# Editing an antibody Fv against a Morganella helix-turn-helix regulator

The target was a helix-turn-helix transcriptional regulator from Morganella.

Target sequence: MTNKNIYISAQVGHRIRVIRKSLSISGKQLAQIVGISQQQISRYETGKTTIMVDTLVYISRALNVPVSELLPQHCDNLKTIS

Starting Fv (heavy chain H:, light chain L:, each numbered sequentially): VH: QVQLQESGPGLVKPSETLSLTCTVSGGSISSGHYLWGWIRQPPGKGLEWIGSIFHTGNANYNPSLKSRVTISVDTSKNQFSLKMNSMTAADTAVYYCARGDFYGSSGRGGYVIFMFAYWGQGTLVTVSS VL: QSALTQPPSVSGAPGQRVAISCTGSSASSGVYDEVHWYQQLPRTAPKLLIYGNSNRASGVPDRFSGSQSGTSASLVITGLQPEDEADYFCQSTDILTNVDVFGTGTKVTVL

Here is the predicted structure of the unmutated complex.
């Protein structure tokens, strides 16, 4: 994987953590809702591993936000890369 | 077992604001991870999702209604509410509140199922002069 | 337009099988999550019938079953009974917008 994937994953993980904390949802609670380990949530939030698209959708659903809210601001328009 | 009951006026004048409240009993609105939703049904027609809110205040709305809808929560009263501005005759409908439940299954990457598991009885709101 | 399309009506005699389709529009670019089904008896609130495409809610008889194939989901009622005369709605979530969407509804008539 390129350094871009690591950079994007870290920004996505940061957004998850910020939104989760603003909702007073613990990492353990989010893990329970999504059906993964608390350790895996921590790895996502710190950018230590990439997040599969399906998992990102499930996290956005559990946090009740559009999936675009979990993406870096400039990544909202990935379809315009040409 | 959780129960939901809608309350509010049955008649609203055109251009006025609708204000409805859903009272939750048999469980605490803040003691779990649920989405609290409003869904409406015009007479003889289908169901339309208006929006849903998490108990801490985060809401998501139907894009076609978003500009005139606000959903809010009062955890101390175990209630959540709907305000809809600029009512017209087209907004005449039965309004339901509902609890949306999450089910997950363990596995690589996680898995989430979401559905509206419990519904109130509904309240008819008529928009008429 | 993001929509879940159902036939307006289906009918059958007691004991027969009816099926109700629920199809997402490809024009919406809507990739819908799993489909849920609700039964609405006359003058009552909707009741959850099937969730996650095929799981029956508590107390729902075995004659109700759900499935999903491609962009379409199906609710099947076997051994049709007079009390099954109701409106049936599918529901899903548009995964691009995280917006909940109900189907257009199907009236089941028992002849």
């Amino acid at each position: 994987m390129t350094n871009k994937n690591i950079y994007i994953s870290a920004q996505v993980g940061h957004r998850i953590r910020v939104i989760r904390k603003s909702l007073s949802i613990s990492g353990k609670q989010l893990a329970q809702i999504v059906g993964i380990s608390q350790q895996q949530i921590s790895r996502y939030e710190t950018g230590k591993t990439t997040i599969m698209v399906d998992t990102l959708v499930y996290i956005s659903r559990a946090l009740n936000v559009p999936v675009s809210e979990l993406l870096p601001q400039h990544c909202d328009n990935l379809k315009t890369i040409s | 077992q959780v129960q939901l009951q809608e309350s509010g006026p049955g008649l609203v004048k055109p251009s006025e604001t609708l204000s409805l409240t859903c009272t939750v009993s048999g469980g605490s609105i803040s003691s779990g991870h649920y989405l609290w939703g409003w869904i409406r049904q015009p007479p003889g027609k289908g169901l339309e999702w208006i929006g849903s809110i998490f108990h801490t205040g985060n809401a998501n709305y139907n894009p076609s209604l978003k500009s005139r809808v606000t959903i809010s929560v009062d955890t101390s009263k175990n209630q959540f509410s709907l305000k809809m501005n600029s009512m017209t005759a087209a907004d005449t409908a039965v309004y339901y509140c509902a609890r949306g439940d999450f089910y997950g299954s363990s596995g690589r990457g996680g898995y989430v199922i979401f559905m509206f598991a419990y519904w109130g009885q509904g309240t008819l709101v008529t928009v008429s002069s | 337009q993001s929509a879940l399309t159902q036939p307006p009506s289906v009918s059958g005699a007691p004991g027969q099988r009816v099926a109700i389709s629920c199809t997402g529009s490809s024009a919406s670019s809507g990739v819908y999550d799993e489909v849920h089904w609700y039964q609405q008896l006359p003058r009552t609130a909707p009741k959850l019938l099937i969730y996650g495409n095929s799981n029956r809610a508590s107390g729902v008889p075995d004659r109700f079953s759900g499935s999903q194939s491609g962009t379409s989901a199906s609710l099947v009622i076997t051994g049709l009974q007079p009390e099954d005369e109701a409106d049936y709605f599918c529901q899903s979530t548009d995964i691009l917008t995280n917006v909940d969407v109900f189907g257009t509804g199907t009236k089941v008539t028992v002849l």

None of these binders was made or assayed; all structures and outcomes were computed.

## Step 1: H:Gly107Trp, H:Val112Ser, L:Asp33Ile

Honestly, this mutant looked like a large step backward in predicted binding. In the starting design, H:Val112 in CDR-H3 rested against target Val34 and Tyr58, while the other two positions made little or no contact. The variant could not be placed reliably. Polar serine may have suited that hydrophobic patch poorly, although it was not tried alone.

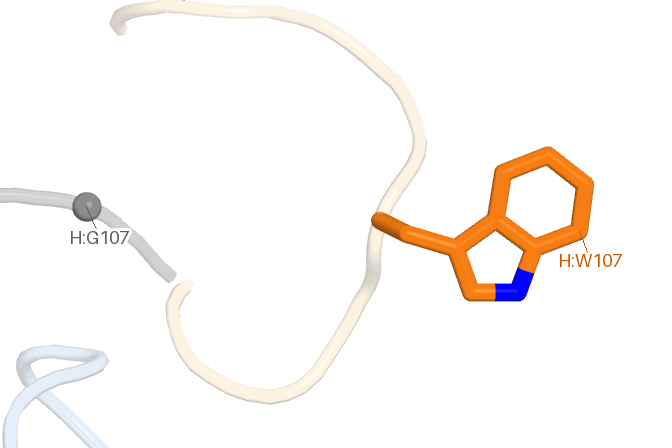
H:Gly107Trp overlaid on the parent's pose, with the old residue gray and the new orange; target residues, blue in close-ups, were too distant to draw. Each close-up shows one of several predicted models, with close polar atoms joined by dashes; the description keeps to bonds found in a majority of the models.

## Step 2: H:Phe54Arg, H:Ser106Tyr, H:Gly110Asp

The modeled interface after these edits was plausibly far less stable. H:Phe54 in CDR-H2 had covered target Leu23 and Ile25, and H:Ser106 and H:Gly110 had skimmed the surface around target Gly35. No dependable binding mode emerged, perhaps because new charges beside nonpolar residues were costly to strip of water.

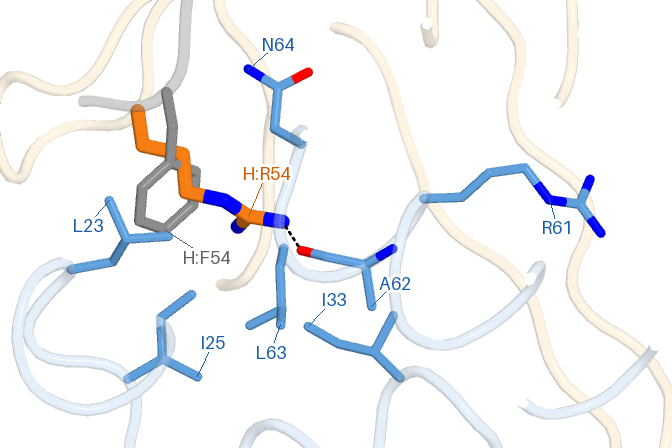
H:Phe54Arg with target residues including Leu23, Ile25 and Asn64.

## Step 3: H:Phe54Ser, H:Val112Met, H:Phe114Tyr

When these edits were modeled, the complex was strongly destabilized. All three altered packing residues: H:Phe54 on target Leu23 and Ile25, H:Val112 on target Val34 and Tyr58, and H:Phe114 on target Arg61. Serine probably left a hydrophobic gap, but the new geometry was too uncertain to tell. The starting design remained the parent.

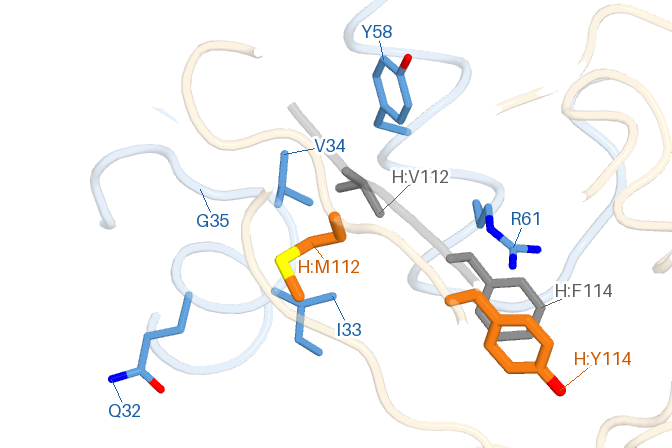
H:Val112Met and H:Phe114Tyr near target Val34, Tyr58 and Arg61.

## Step 4: H:Ser105Arg, H:Tyr111Gly, H:Ile113Trp

The predicted effect on binding, judged against the parent, was an improvement. H:Arg105 hydrogen-bonded to target Tyr58, whereas serine had only brushed target Val34 and Gly35. H:Gly111 gave up tyrosine's packing on target Tyr58 but kept the backbone-to-backbone hydrogen bond with target Val34. Neither residue at H:113 made steady contact. Removing the ring may have made room for arginine, and all three edits were carried forward.

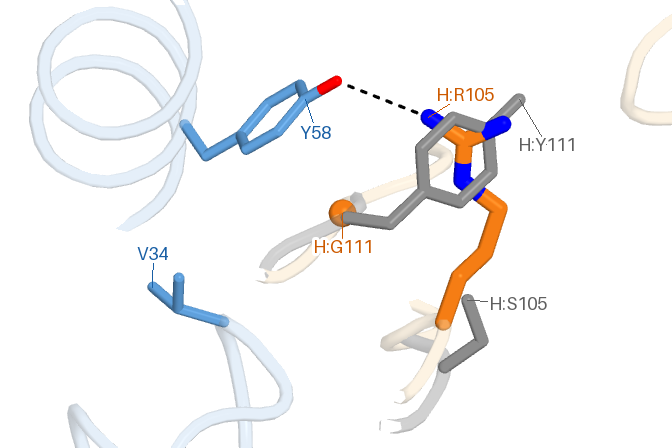
H:Tyr111Gly and H:Ser105Arg with target Val34 and Tyr58.

## Step 5: H:Asn60Arg, H:Gly100Ala, H:Gly111Tyr

Upon these edits, the complex was predicted to form much less readily. H:Arg60 gained a hydrogen bond to target Asn64, and H:Ala100 made no steady contact. The restored H:Tyr111 leaned on target Tyr58 but lacked the backbone bond to target Val34. H:Arg105 lost its hydrogen bond, and H:Phe102 its packing on target Arg61 and Ala62. Tyrosine, tolerated originally, may have fitted the edited loop poorly.

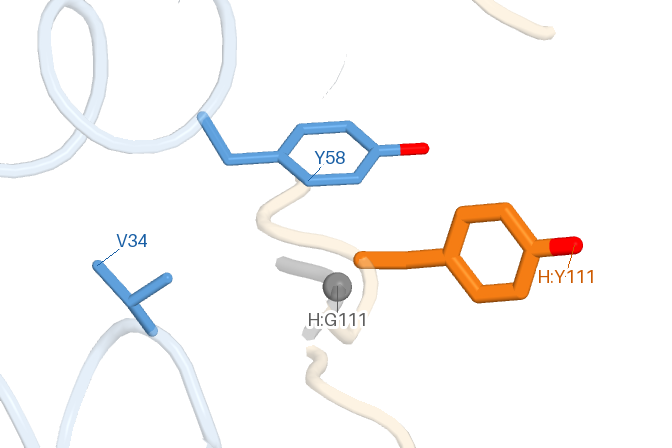
H:Gly111Tyr with target Val34 and Tyr58.

## Step 6: H:Phe54Tyr, H:Gly110Phe, H:Gly111Pro

So, this variant versus the parent: it was predicted to bind far more weakly. H:Tyr54 held target Ile25 but not Leu23, and H:Phe110 added bulk with little contact. H:Pro111 met target Tyr58 but lost the bond to target Val34. Proline lacks an amide hydrogen and restricts the backbone, which could explain that loss and the broken bond between H:Gly109 and target Thr55.

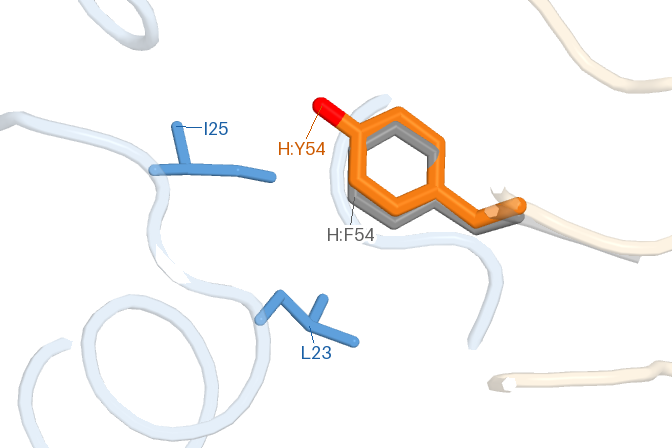
H:Phe54Tyr with target Leu23 and Ile25.

## Step 7: H:Phe54Ile, H:Asn60Arg, L:Leu96Phe

This mutant looked like an improvement in predicted binding. H:Ile54 kept target Leu23 and traded Ile25 for Asn64. The longer H:Arg60 hydrogen-bonded to and lay against target Asn64, which its predecessor had only grazed. In CDR-L3, L:Phe96 kept a backbone bond with target Val67 and added packing there.

Elsewhere, H:Thr56, H:Val112 and H:Trp113 gained contacts with target Leu23, Ile33 and Tyr58, respectively. Together these gains apparently outweighed losses at H:Phe102 and H:Arg105, and the variant became the parent.

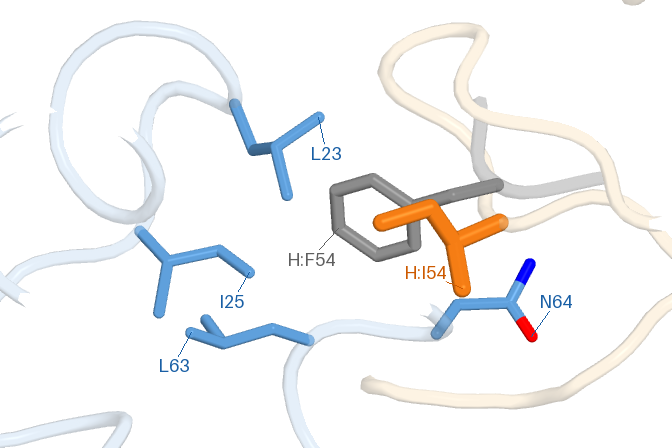
H:Phe54Ile with target Leu23, Ile25, Leu63 and Asn64.

## Step 8: H:His33Gly, H:Asn58Ile, H:Gly111Phe

After these edits, the computed interface was plausibly much less stable. H:His33 in CDR-H1 had nestled against target Ile25 and Ile33 while hydrogen-bonding to the target's Ala62 backbone. H:Asn58 had bonded to the backbone of target Leu63 and Asn64, and H:Gly111 to that of Val34. Glycine and isoleucine offered no side-chain hydrogen bonds, possibly explaining why no credible arrangement appeared.

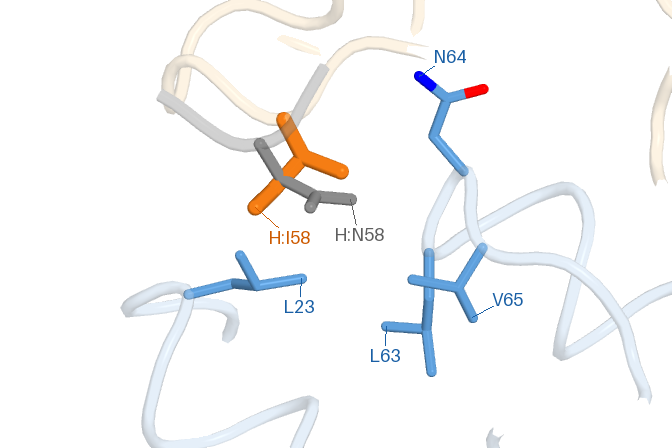
H:Asn58Ile with target Leu23, Leu63, Asn64 and Val65.

## Step 9: H:Phe102Tyr, H:Phe114Ser

When this pair was modeled, the complex was greatly destabilized. In the parent, H:Phe102 only brushed target Arg61 and Ala62, and H:Phe114 had no steady contact, so contacts did not explain the result. The variant's placement was uncertain; the ring at H:114 may have supported CDR-H3 itself.

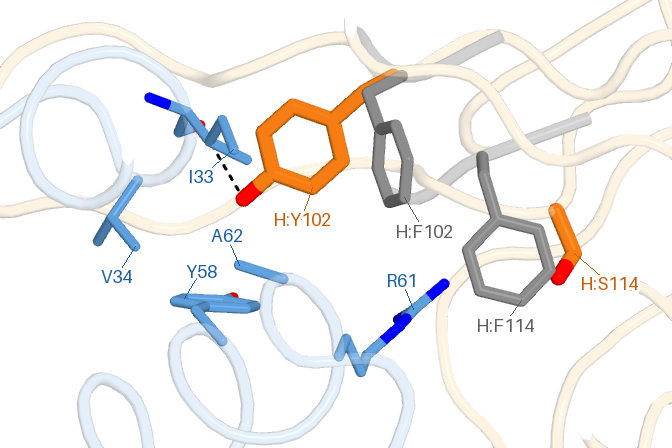
H:Phe102Tyr and H:Phe114Ser near target Ile33, Tyr58, Arg61 and Ala62.

## Step 10: H:His33Tyr, H:Arg105Asp, H:Gly110Pro

Judged against the parent, the effect was a large reduction in predicted binding. H:Arg105 and H:Gly110 had made only glancing contacts around target Val34, and the variant had no trustworthy pose. Tyrosine may have been too long to reproduce histidine's bond to target Ala62, though the charge reversal or rigid proline could also have mattered.

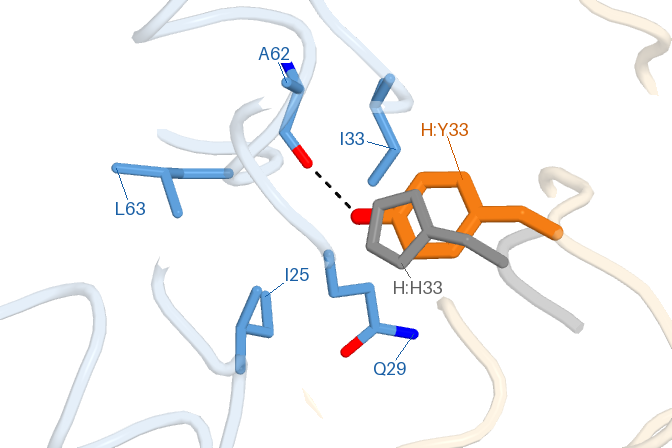
H:His33Tyr near target Ile25, Ile33 and Ala62.

## Step 11: H:Phe102Thr, L:Asn98Gln

With this pair, the complex was expected to form far less readily. H:Thr102 lost phenylalanine's faint contacts. L:Gln98 exchanged a bond to the target's Val65 backbone for one to target Ser60, and lay against target Arg61 and Pro66. Meanwhile, H:Leu35 lost its packing on target Asn64, and H:Ile54 and H:Thr56 lost interactions with target Leu23. The local gains may have come with a shift of the whole interface.

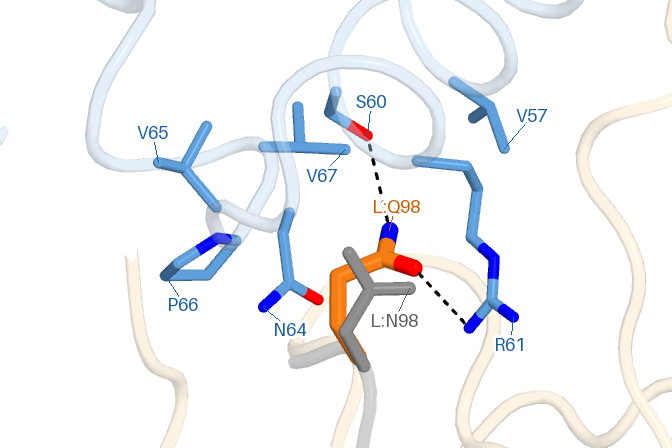
L:Asn98Gln near target Ser60, Arg61, Val65 and Pro66.

## Step 12: H:His33Gly, H:Trp113Gly, L:Phe96Leu

Set against the parent, this variant was predicted to bind much more weakly. Each edit shrank a contacting side chain: H:His33 on target Ile25, Ile33 and Ala62, H:Trp113 on target Tyr58, and L:Phe96 on target Val67. No convincing complex resulted, probably because so much buried surface was removed.

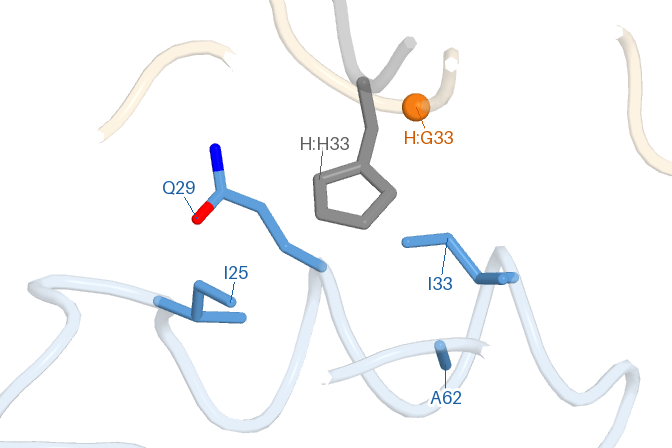
H:His33Gly with target Ile25, Gln29, Ile33 and Ala62.

## Step 13: H:Asn58Ile, H:Gly111Pro, H:Trp113Gly

Frankly, this mutant looked like a major setback in the predictions. The edits removed the amide that bonded to target Leu63 and Asn64, stiffened the backbone paired with target Val34, and deleted the ring on target Tyr58. Any of these could have left the Fv without a well-defined position.

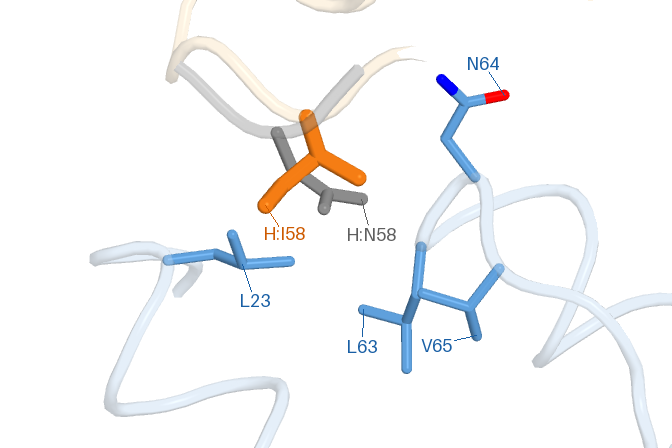
H:Asn58Ile beside target Leu23 and Leu63 through Val65.

## Step 14: H:Gly100Ala, L:Ile95Ala

The modeled interface after this pair was plausibly more stable. H:100 made no steady contact before or after, while L:Ala95 replaced packing on target Val57 with light touches on target Val57, Arg61 and Val67. Contacts did not explain the gain; the alanines might have steadied CDR-H3 or eased crowding in CDR-L3. Both were kept.

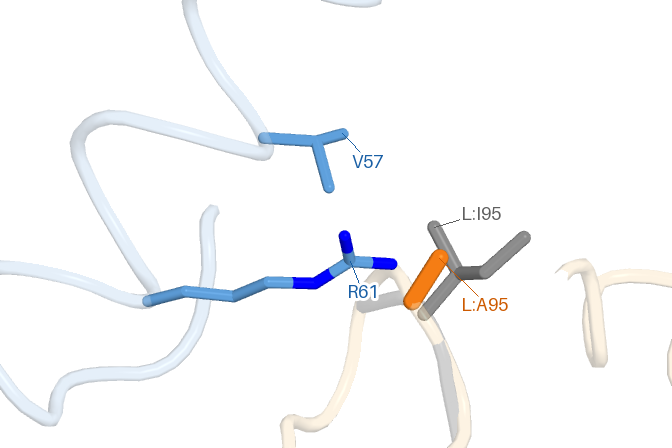
L:Ile95Ala with target Val57 and Arg61.

## Step 15: H:Ile54Tyr, H:Ala59Gly, H:Phe102Tyr

When these edits were modeled, the complex was stabilized. H:Tyr54 covered target Leu23 and Ile25, where isoleucine had met Leu23 and Asn64, so a broad ring may have suited this hydrophobic pair. H:Gly59 lost a faint touch on target Asn64, and H:Tyr102 kept the packing on target Ile33 that phenylalanine had by then acquired.

All three were retained. Both tyrosines had appeared in rejected variants, suggesting that companion edits or a different parent accounted for steps 6 and 9.

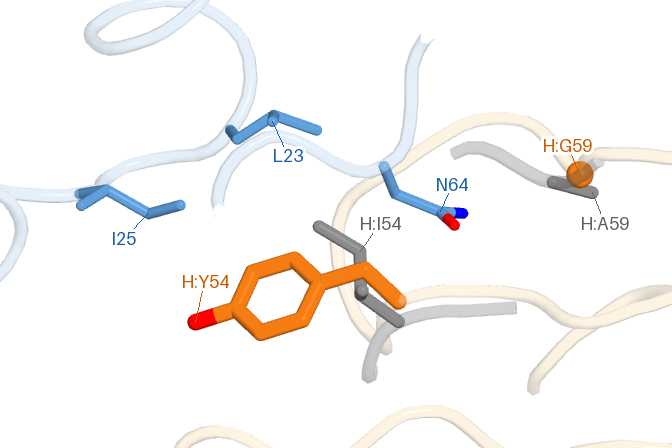
H:Ile54Tyr and H:Ala59Gly with target Leu23, Ile25 and Asn64.

## The resulting design and the target's preferences

The best design combined steps 4, 7, 14 and 15. It had a confidently modeled interface and was predicted to bind far better than the start.

Final sequence: VH: QVQLQESGPGLVKPSETLSLTCTVSGGSISSGHYLWGWIRQPPGKGLEWIGSIYHTGNGRYNPSLKSRVTISVDTSKNQFSLKMNSMTAADTAVYYCARADYYGRSGRGGGVWFMFAYWGQGTLVTVSS VL: QSALTQPPSVSGAPGQRVAISCTGSSASSGVYDEVHWYQQLPRTAPKLLIYGNSNRASGVPDRFSGSQSGTSASLVITGLQPEDEADYFCQSTDAFTNVDVFGTGTKVTVL

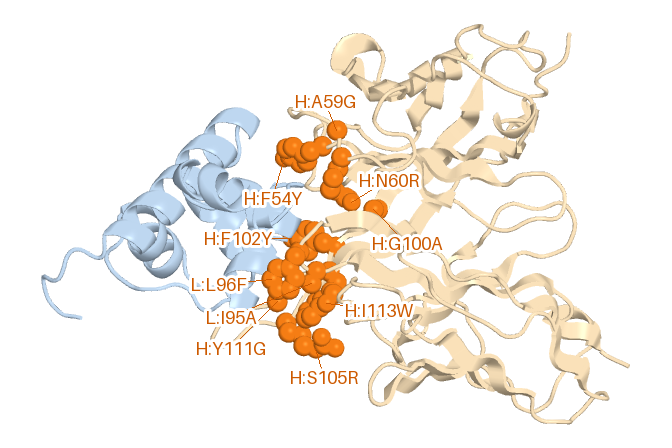
The final complex, with the target pale blue, the binder pale orange and side chains differing from the start as orange spheres.

The predictions favored nonpolar surface over the target's hydrophobic patches: an aromatic or isoleucine at H:54 on target Leu23, an aromatic at H:102 on target Ile33, H:Val112 and H:Trp113 on target Tyr58, and L:Phe96 on target Val53, Val57 and Val67. Target Arg61 was met by the H:Phe114 ring and a salt bridge from L:Asp33.

They also favored hydrogen bonds to the target's backbone, from H:His33 to Ala62, H:Thr56 to Leu23 and L:Asn98 to Val65, with the long H:Arg60 reaching target Asn64. H:Gly109 and H:Gly111 used their own backbones to bond to target Thr55 and Val34.

They disfavored combinations that replaced H:His33 or H:Asn58, put proline or bulk at H:110 or H:111, placed serine or arginine at H:54, or shrank H:112 through H:114. Because edits always came in groups, each single-position preference remained an inference.